# Fourteen Rounds of Minibinder Design Against a Ras-Associating Domain

A phenylalanine sits on one helix of this target, its large, greasy ring flanked in sequence by lysine and arginine. It belongs to the Ras-associating domain of the *Caenorhabditis elegans* Ras association domain-containing protein 1 homolog, against which variants of a 74-residue minibinder were ranked. All structures and outcomes here are computed predictions, plausible but untested by experiment.

Target sequence: KTTSLRTITSFFLPRNTAKVINIDSKTTARKMIVTLLKKFRVADNPRKFALYECEQITDEATCTLNRKLTRISDDACPLKVVLNWQSPHCGRALVLQENDT

Starting binder: GPRLRGEIKGASLGVFPDPDGSTATIVANAKDLHYRGSRREEDREDEEELRRLWRRMSPANRRALLRFLRALAQ

The predicted pose of the binder on its target:
């Protein structure tokens, strides 16, 4: 079985929609935002964007997922934020989006 | 809200810390970006980097990454 990684990833999702970066515990949210915007080739002011914690809340009555976004300070370190979550898979995620929406 | 050129709706970020917690690999999805598509050459470079990172990932992180990628494909 000599299936390439490219073949495997193409049946999960288009690879042109995912970008990879590395951070450490000292990387600030501001630096992470700038790095991600460069990776996505977004030619816009980085100050328009913020990192958010996204918490999924399940509505049992409708089987609908509700989402609560909480902005992470630009000076905070997102790796430290994630490591303080009770579980890496506790239904929380990070989201990069515009900070005025 | 109305979308303008240069805006993004959002990008979901998978965070995969190394075992000692000193660094992490971030995998970002940008399906809703409007103004820059990836070139095919960049896609190939990203795929090669992901392959290298995959080999260094723990089995638990590999399963978490696949779960994250499947969720993005929906």
């Amino acid at each position: 079985k000599t299936t390439s990684l490219r073949t495997i990833t193409s049946f999960f999702l288009p690879r042109n929609t995912a970008k990879v970066i590395n951070i450490d515990s000292k990387t600030t949210a501001r630096k992470m935002i700038v790095t991600l915007l460069k990776k996505f080739r977004v030619a816009d002011n980085p100050r328009k964007f913020a990192l958010y914690e996204c918490e999924q809340i399940t509505d049992e009555a409708t089987c609908t997922l509700n989402r609560k976004l909480t902005r992470i300070s630009d000076d905070a370190c997102p790796l430290k934020v994630v490591l303080n979550w009770q579980s890496p898979h506790c239904g929380r995620a990070l989201v990069l989006q515009e900070n005025d929406t | 809200g109305p979308r303008l050129r240069g805006e993004i709706k959002g990008a979901s970020l998978g965070v995969f810390p190394d075992p000692d917690g000193s660094t992490a690999t971030i995998v970002a999805n940008a399906k809703d970006l409007h103004y820059r598509g990836s070139r095919r050459e960049e896609d190939r470079e990203d795929e090669e980097e992901l392959r290298r990172l995959w080999r260094r990932m723990s089995p638990a992180n590999r399963r978490a990454l696949l779960r994250f990628l499947r969720a993005l494909a929906q």

That phenylalanine is target Phe40. Each round applied one or two substitutions to the current lead, meaning the best design up to that point. The first lead was the starting binder, which could not be placed on the target with confidence.

## Round 1: K9Y

With K9Y introduced into a binder loop, predicted binding stayed about the same. Neither the charged lysine nor the aromatic tyrosine gave a reliable pose, leaving no contacts to compare. The starting binder remained the lead.

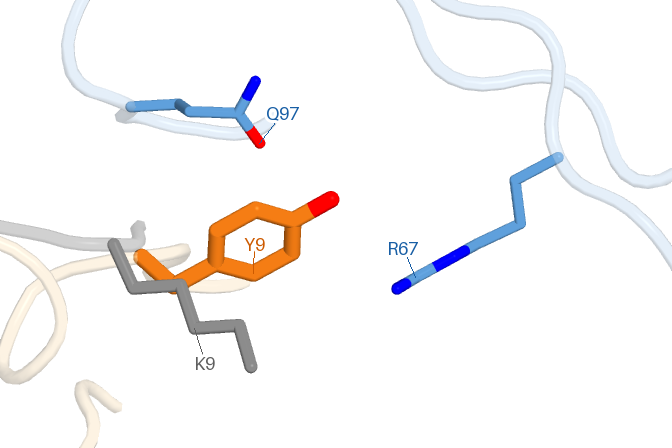
K9Y near target Arg67 and Gln97, with the old side chain in gray, the new one in orange and target residues in blue. Throughout, dashed lines are the polar contacts of just the one model drawn; the text goes by what most predictions agree on, which may be fewer bonds.

## Round 2: W54Y

Next to the current lead, the W54Y variant was predicted to bind better. The substitution put a smaller, hydroxyl-bearing aromatic group on the binder's first helix. Tyr54 made no consistent contact with the target at this stage, so the contacts did not explain the gain. W54Y was carried forward.

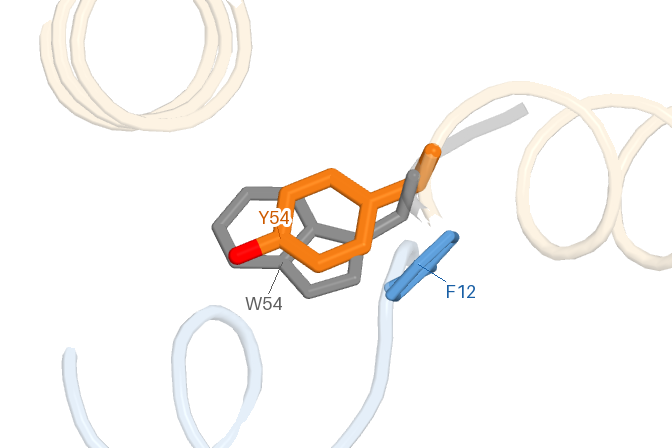
W54Y, shown with target Phe12.

## Round 3: S38G and D43E

The computed verdict on S38G with D43E was probably reduced binding. In a binder loop, Ser38 had hydrogen-bonded to target Asn16, whereas glycine found no regular partner. On the first helix, Asp43 had rested against target Arg15, while glutamate only grazed Arg15 and Thr17.

The pose also shifted. Binder Asn29 and Ala30 gained hydrogen bonds, but Ala30, Leu33 and Tyr35 all left target Phe40. Uncovering that ring may have been costly, though neither substitution could be singled out. Both were dropped.

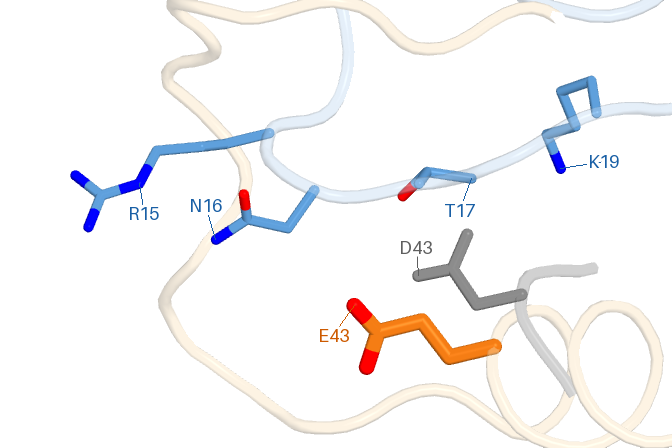
D43E beside target Arg15, Asn16, Thr17 and Lys19.

## Round 4: I8L and S12T

When I8L and S12T went in together, predicted binding improved. The binder's loop residue Ile8 had lain against target Cys54 and Val95. In a shifted pose, leucine met Val42 and Phe49 instead, a hydrophobic pair well suited to its branched tip. On the binder's first strand, position 12 only brushed target Leu94, as either serine or threonine.

The shift cost binder Ser38 its hydrogen bond but separated binder Arg39 from target Arg41, perhaps easing repulsion. Neither substitution was tested alone, and both were kept.

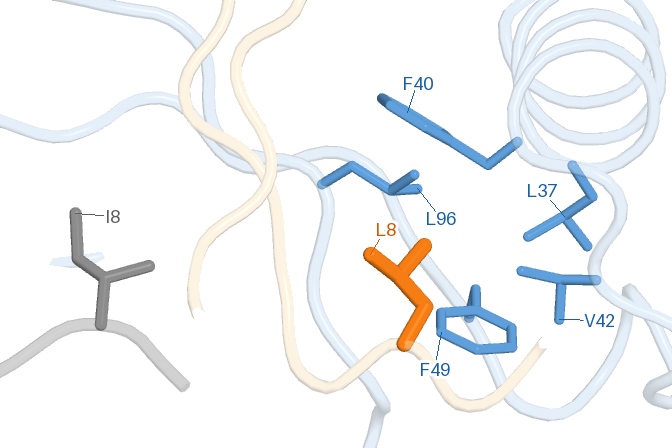
I8L among target Leu37, Phe40, Val42, Phe49 and Leu96, with the old binder overlaid on the new pose.

## Round 5: D43E

Compared with the current lead, D43E alone bound about equally well in the model. Binder Asp43 now scarcely reached target Arg15, and the longer glutamate formed a salt bridge with it. Such pairs compete with water, which may be why this one added little. The lead was unchanged.

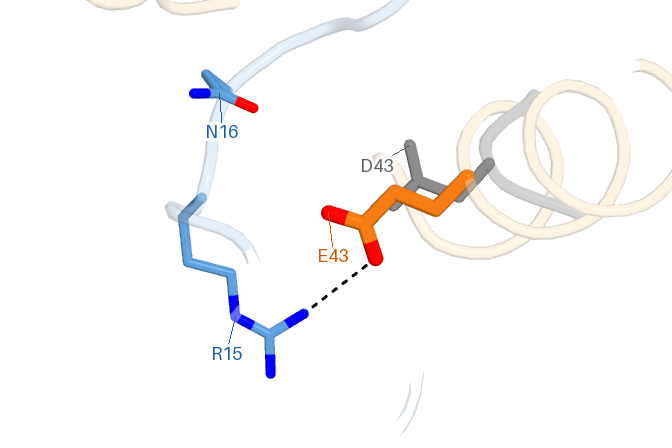
D43E with target Arg15 and Asn16.

## Round 6: D46W

For D46W, the predicted verdict was improved binding. On the binder's first helix, Asp46 had formed a salt bridge with target Lys19. Tryptophan instead spread across target Leu13, Ala18 and Val20, and binder Leu69 picked up target Phe12. Binder Glu42 also lost its bridge to Lys19, so burying nonpolar surface apparently outweighed the lost charge pairing. This variant became the lead.

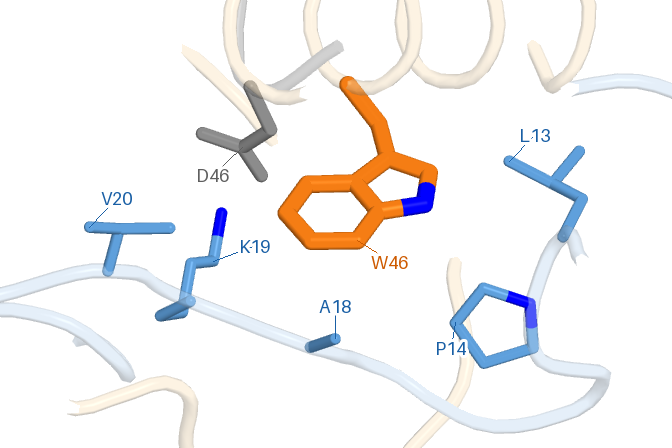
D46W alongside target Leu13, Pro14, Ala18, Lys19 and Val20.

## Round 7: E47R

Introducing E47R left modelled binding about where it was. This first-helix position reversed its charge and traded contact with target Thr9 for target Leu13. Neither side chain formed a salt bridge with the target, which may explain the tolerance. The current lead stayed in place.

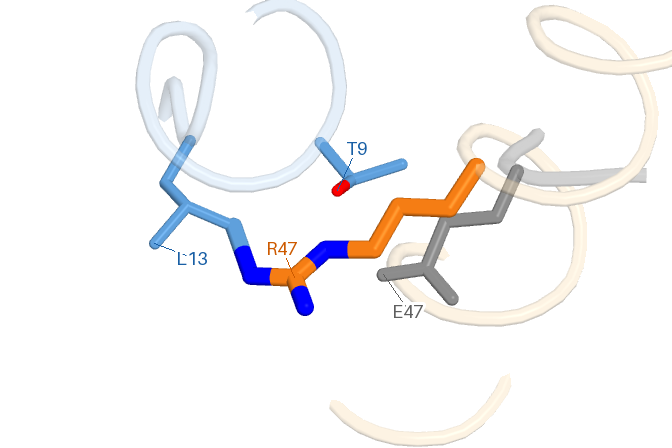
E47R near target Thr9 and Leu13.

## Round 8: N29F

Against the current lead, the N29F variant was predicted to bind worse. On the binder's second strand, Asn29 had only skimmed target Thr17 and Ala18, while phenylalanine pressed against Pro14 and Thr17. Farther away, despite some new contacts, binder Tyr54 lost target Ile8 and binder Leu69 lost target Phe12. Accommodating the ring may have disturbed the helices' fit, and it was not kept.

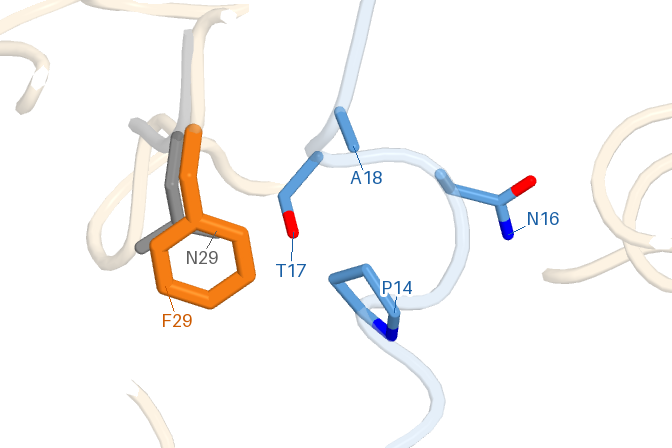
N29F with target Pro14, Asn16, Thr17 and Ala18.

## Round 9: I26V

The verdict on I26V was essentially unchanged predicted binding. Like isoleucine, valine at this second-strand position paired its backbone with target Ile21 and nestled against Ile21, Ile23 and Met32. Both are beta-branched residues that suit strands, and the missing carbon seemed to matter little. The lead retained Ile26.

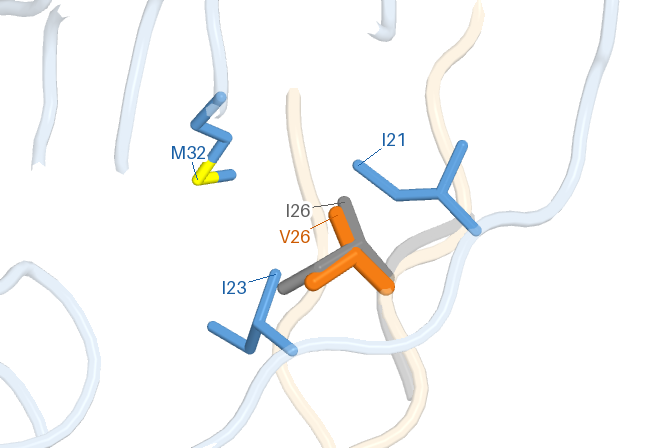
I26V beside target Ile21, Ile23 and Met32.

## Round 10: S22L

Once S22L was introduced, predicted binding weakened sharply. Binder Ser22, in the loop between the strands, had shared a backbone hydrogen bond with target Ser25. With leucine, the binder could no longer be placed reliably. A small polar residue may be needed to shape this turn, so the loss could reflect altered geometry. Serine stayed.

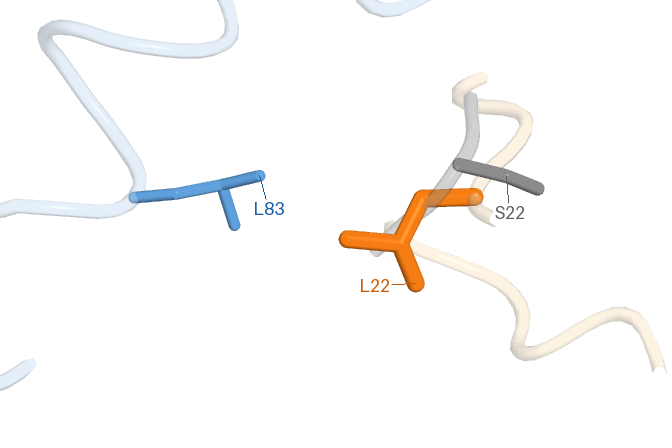
S22L, shown with target Leu83.

## Round 11: A28W

Next to the current lead, the A28W variant was expected to bind far worse. On the binder's second strand, Ala28 had paired its backbone with target Lys19 and tucked its methyl group against target Phe40. Tryptophan left no trustworthy pose, plausibly because its bulk could not fit while the strands stayed paired. It was discarded.

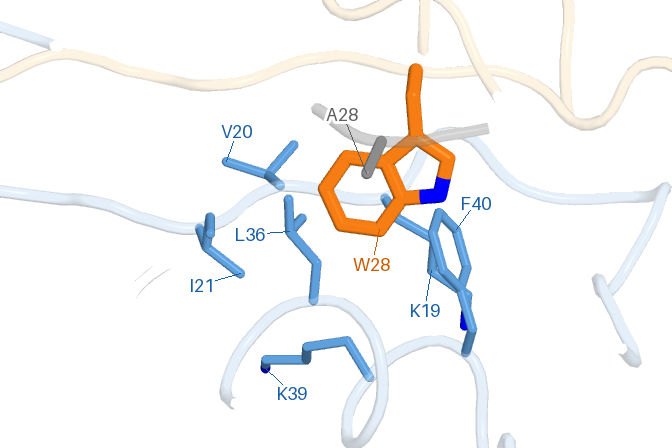
A28W amid target Lys19, Val20, Ile21, Leu36, Lys39 and Phe40.

## Round 12: I26V and E47R

The computed verdict on I26V plus E47R was improved binding. Binder Val26 preserved isoleucine's contacts, while Arg47 only grazed target Thr9, where glutamate had sat more closely. Elsewhere, binder Ala24 met target Ile23, binder Asn29 met target Asn16, and binder Asp32 formed a backbone hydrogen bond with target Arg15, although binder Leu69 left target Phe12.

Each substitution had been about neutral alone on this same lead. Together they may have let the second strand settle more closely, and both were carried forward.

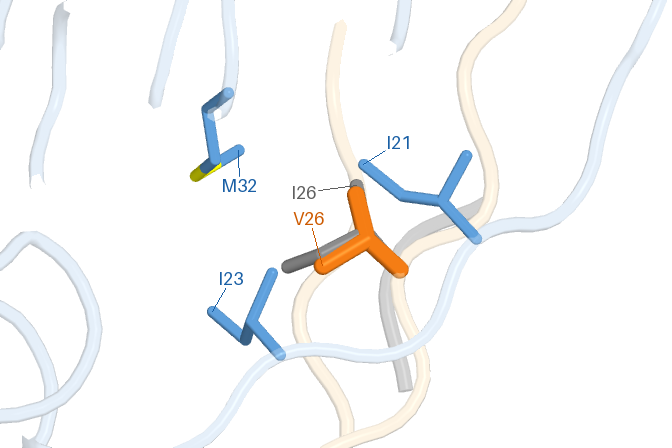
I26V with target Ile21, Ile23 and Met32.

## Round 13: A11I and L66Q

With A11I and L66Q in the binder, predicted binding weakened. On the first strand, Ile11 kept alanine's contacts with target Phe40 and Leu96, including the backbone bond to Leu96. On the second helix, Leu66 had covered target Ile8, whereas polar glutamine hydrogen-bonded to target Thr3.

Binder Asp32 also lost its backbone bond and salt bridge to target Arg15, and binder Arg3 approached the like-charged target Lys19 and Arg41. Lost hydrophobic packing and crowding at position 11 were both possible causes. Neither substitution was retained.

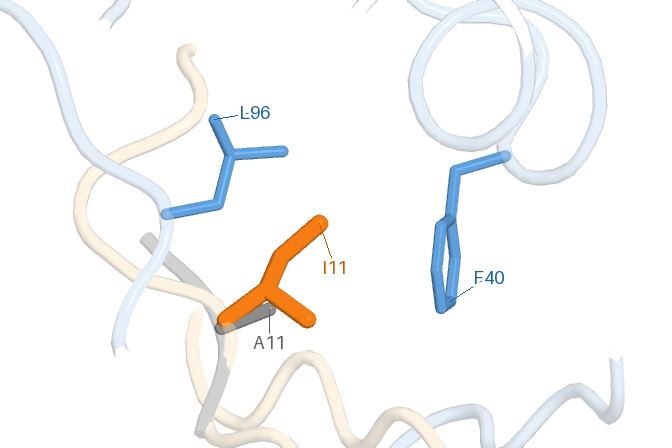
A11I next to target Phe40 and Leu96.

## Round 14: V26I and N29Y

Relative to the current lead, the variant with V26I and N29Y bound worse in the model. Binder position 26 kept its partners. Binder Asn29 had hydrogen-bonded to target Asn16, but tyrosine leaned on target Leu13 and Thr17 instead. Binder Ala11, Ala24 and Asp32 lost contacts with target Phe40, Ile23 and Arg15, respectively. The result echoed N29F, although restoring Ile26 also broke up the pair from round 12, so tyrosine could not take sole blame. The lead held.

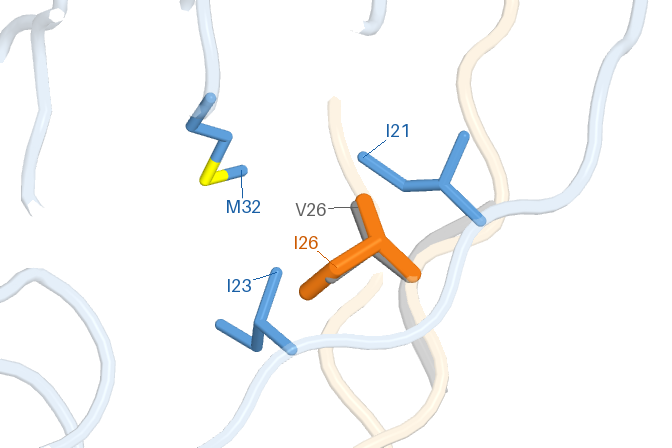
V26I against target Ile21, Ile23 and Met32.

## The final design

The best design was that of round 12, carrying I8L, S12T, I26V, D46W, E47R and W54Y. It had a confidently modelled interface and was predicted to bind far better than the start.

Final binder: GPRLRGELKGATLGVFPDPDGSTATVVANAKDLHYRGSRREEDREWREELRRLYRRMSPANRRALLRFLRALAQ

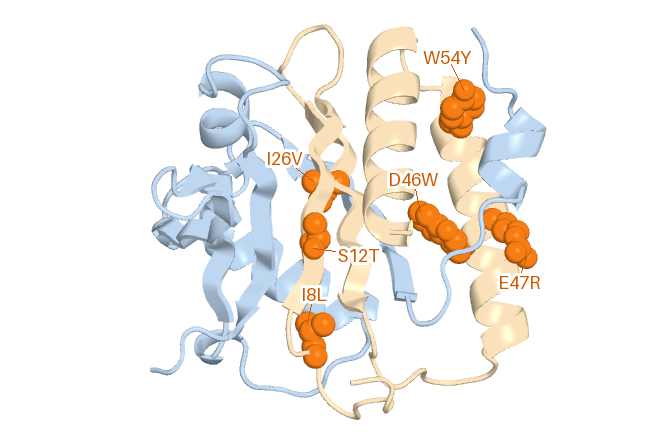
The final complex, with the target in pale blue, the binder in pale orange and side chains that differ from the start as orange spheres.

## What this target wants

The predictions favored a binder that paired backbones along two target strands. Binder Ala11 and Leu13 bonded to target Leu96 and Leu94, while binder positions 22, 24, 26, 28, 30 and 32 tracked the target from Ser25 back to Arg15. Small alanines at binder positions 11, 28 and 30 joined Leu33 around target Phe40.

Hydrophobic packing was favored around this framework: binder Leu8 against target Val42 and Phe49, a beta-branched residue at 26 (best as valine combined with Arg47), and tryptophan at 46 over target Ala18 and Val20. Binder Tyr54 and leucines 50, 65, 66 and 69 surrounded target Ile8. Acidic binder residues 32 and 42 paired with target Arg15 and Lys19, though a salt bridge from position 43 had brought no clear benefit.

The predictions argued most strongly against leucine in place of the binder's small, polar Ser22 and against tryptophan at 28. They also preferred asparagine to an aromatic ring at 29, and disfavored combining a larger residue at 11 with a polar one at 66.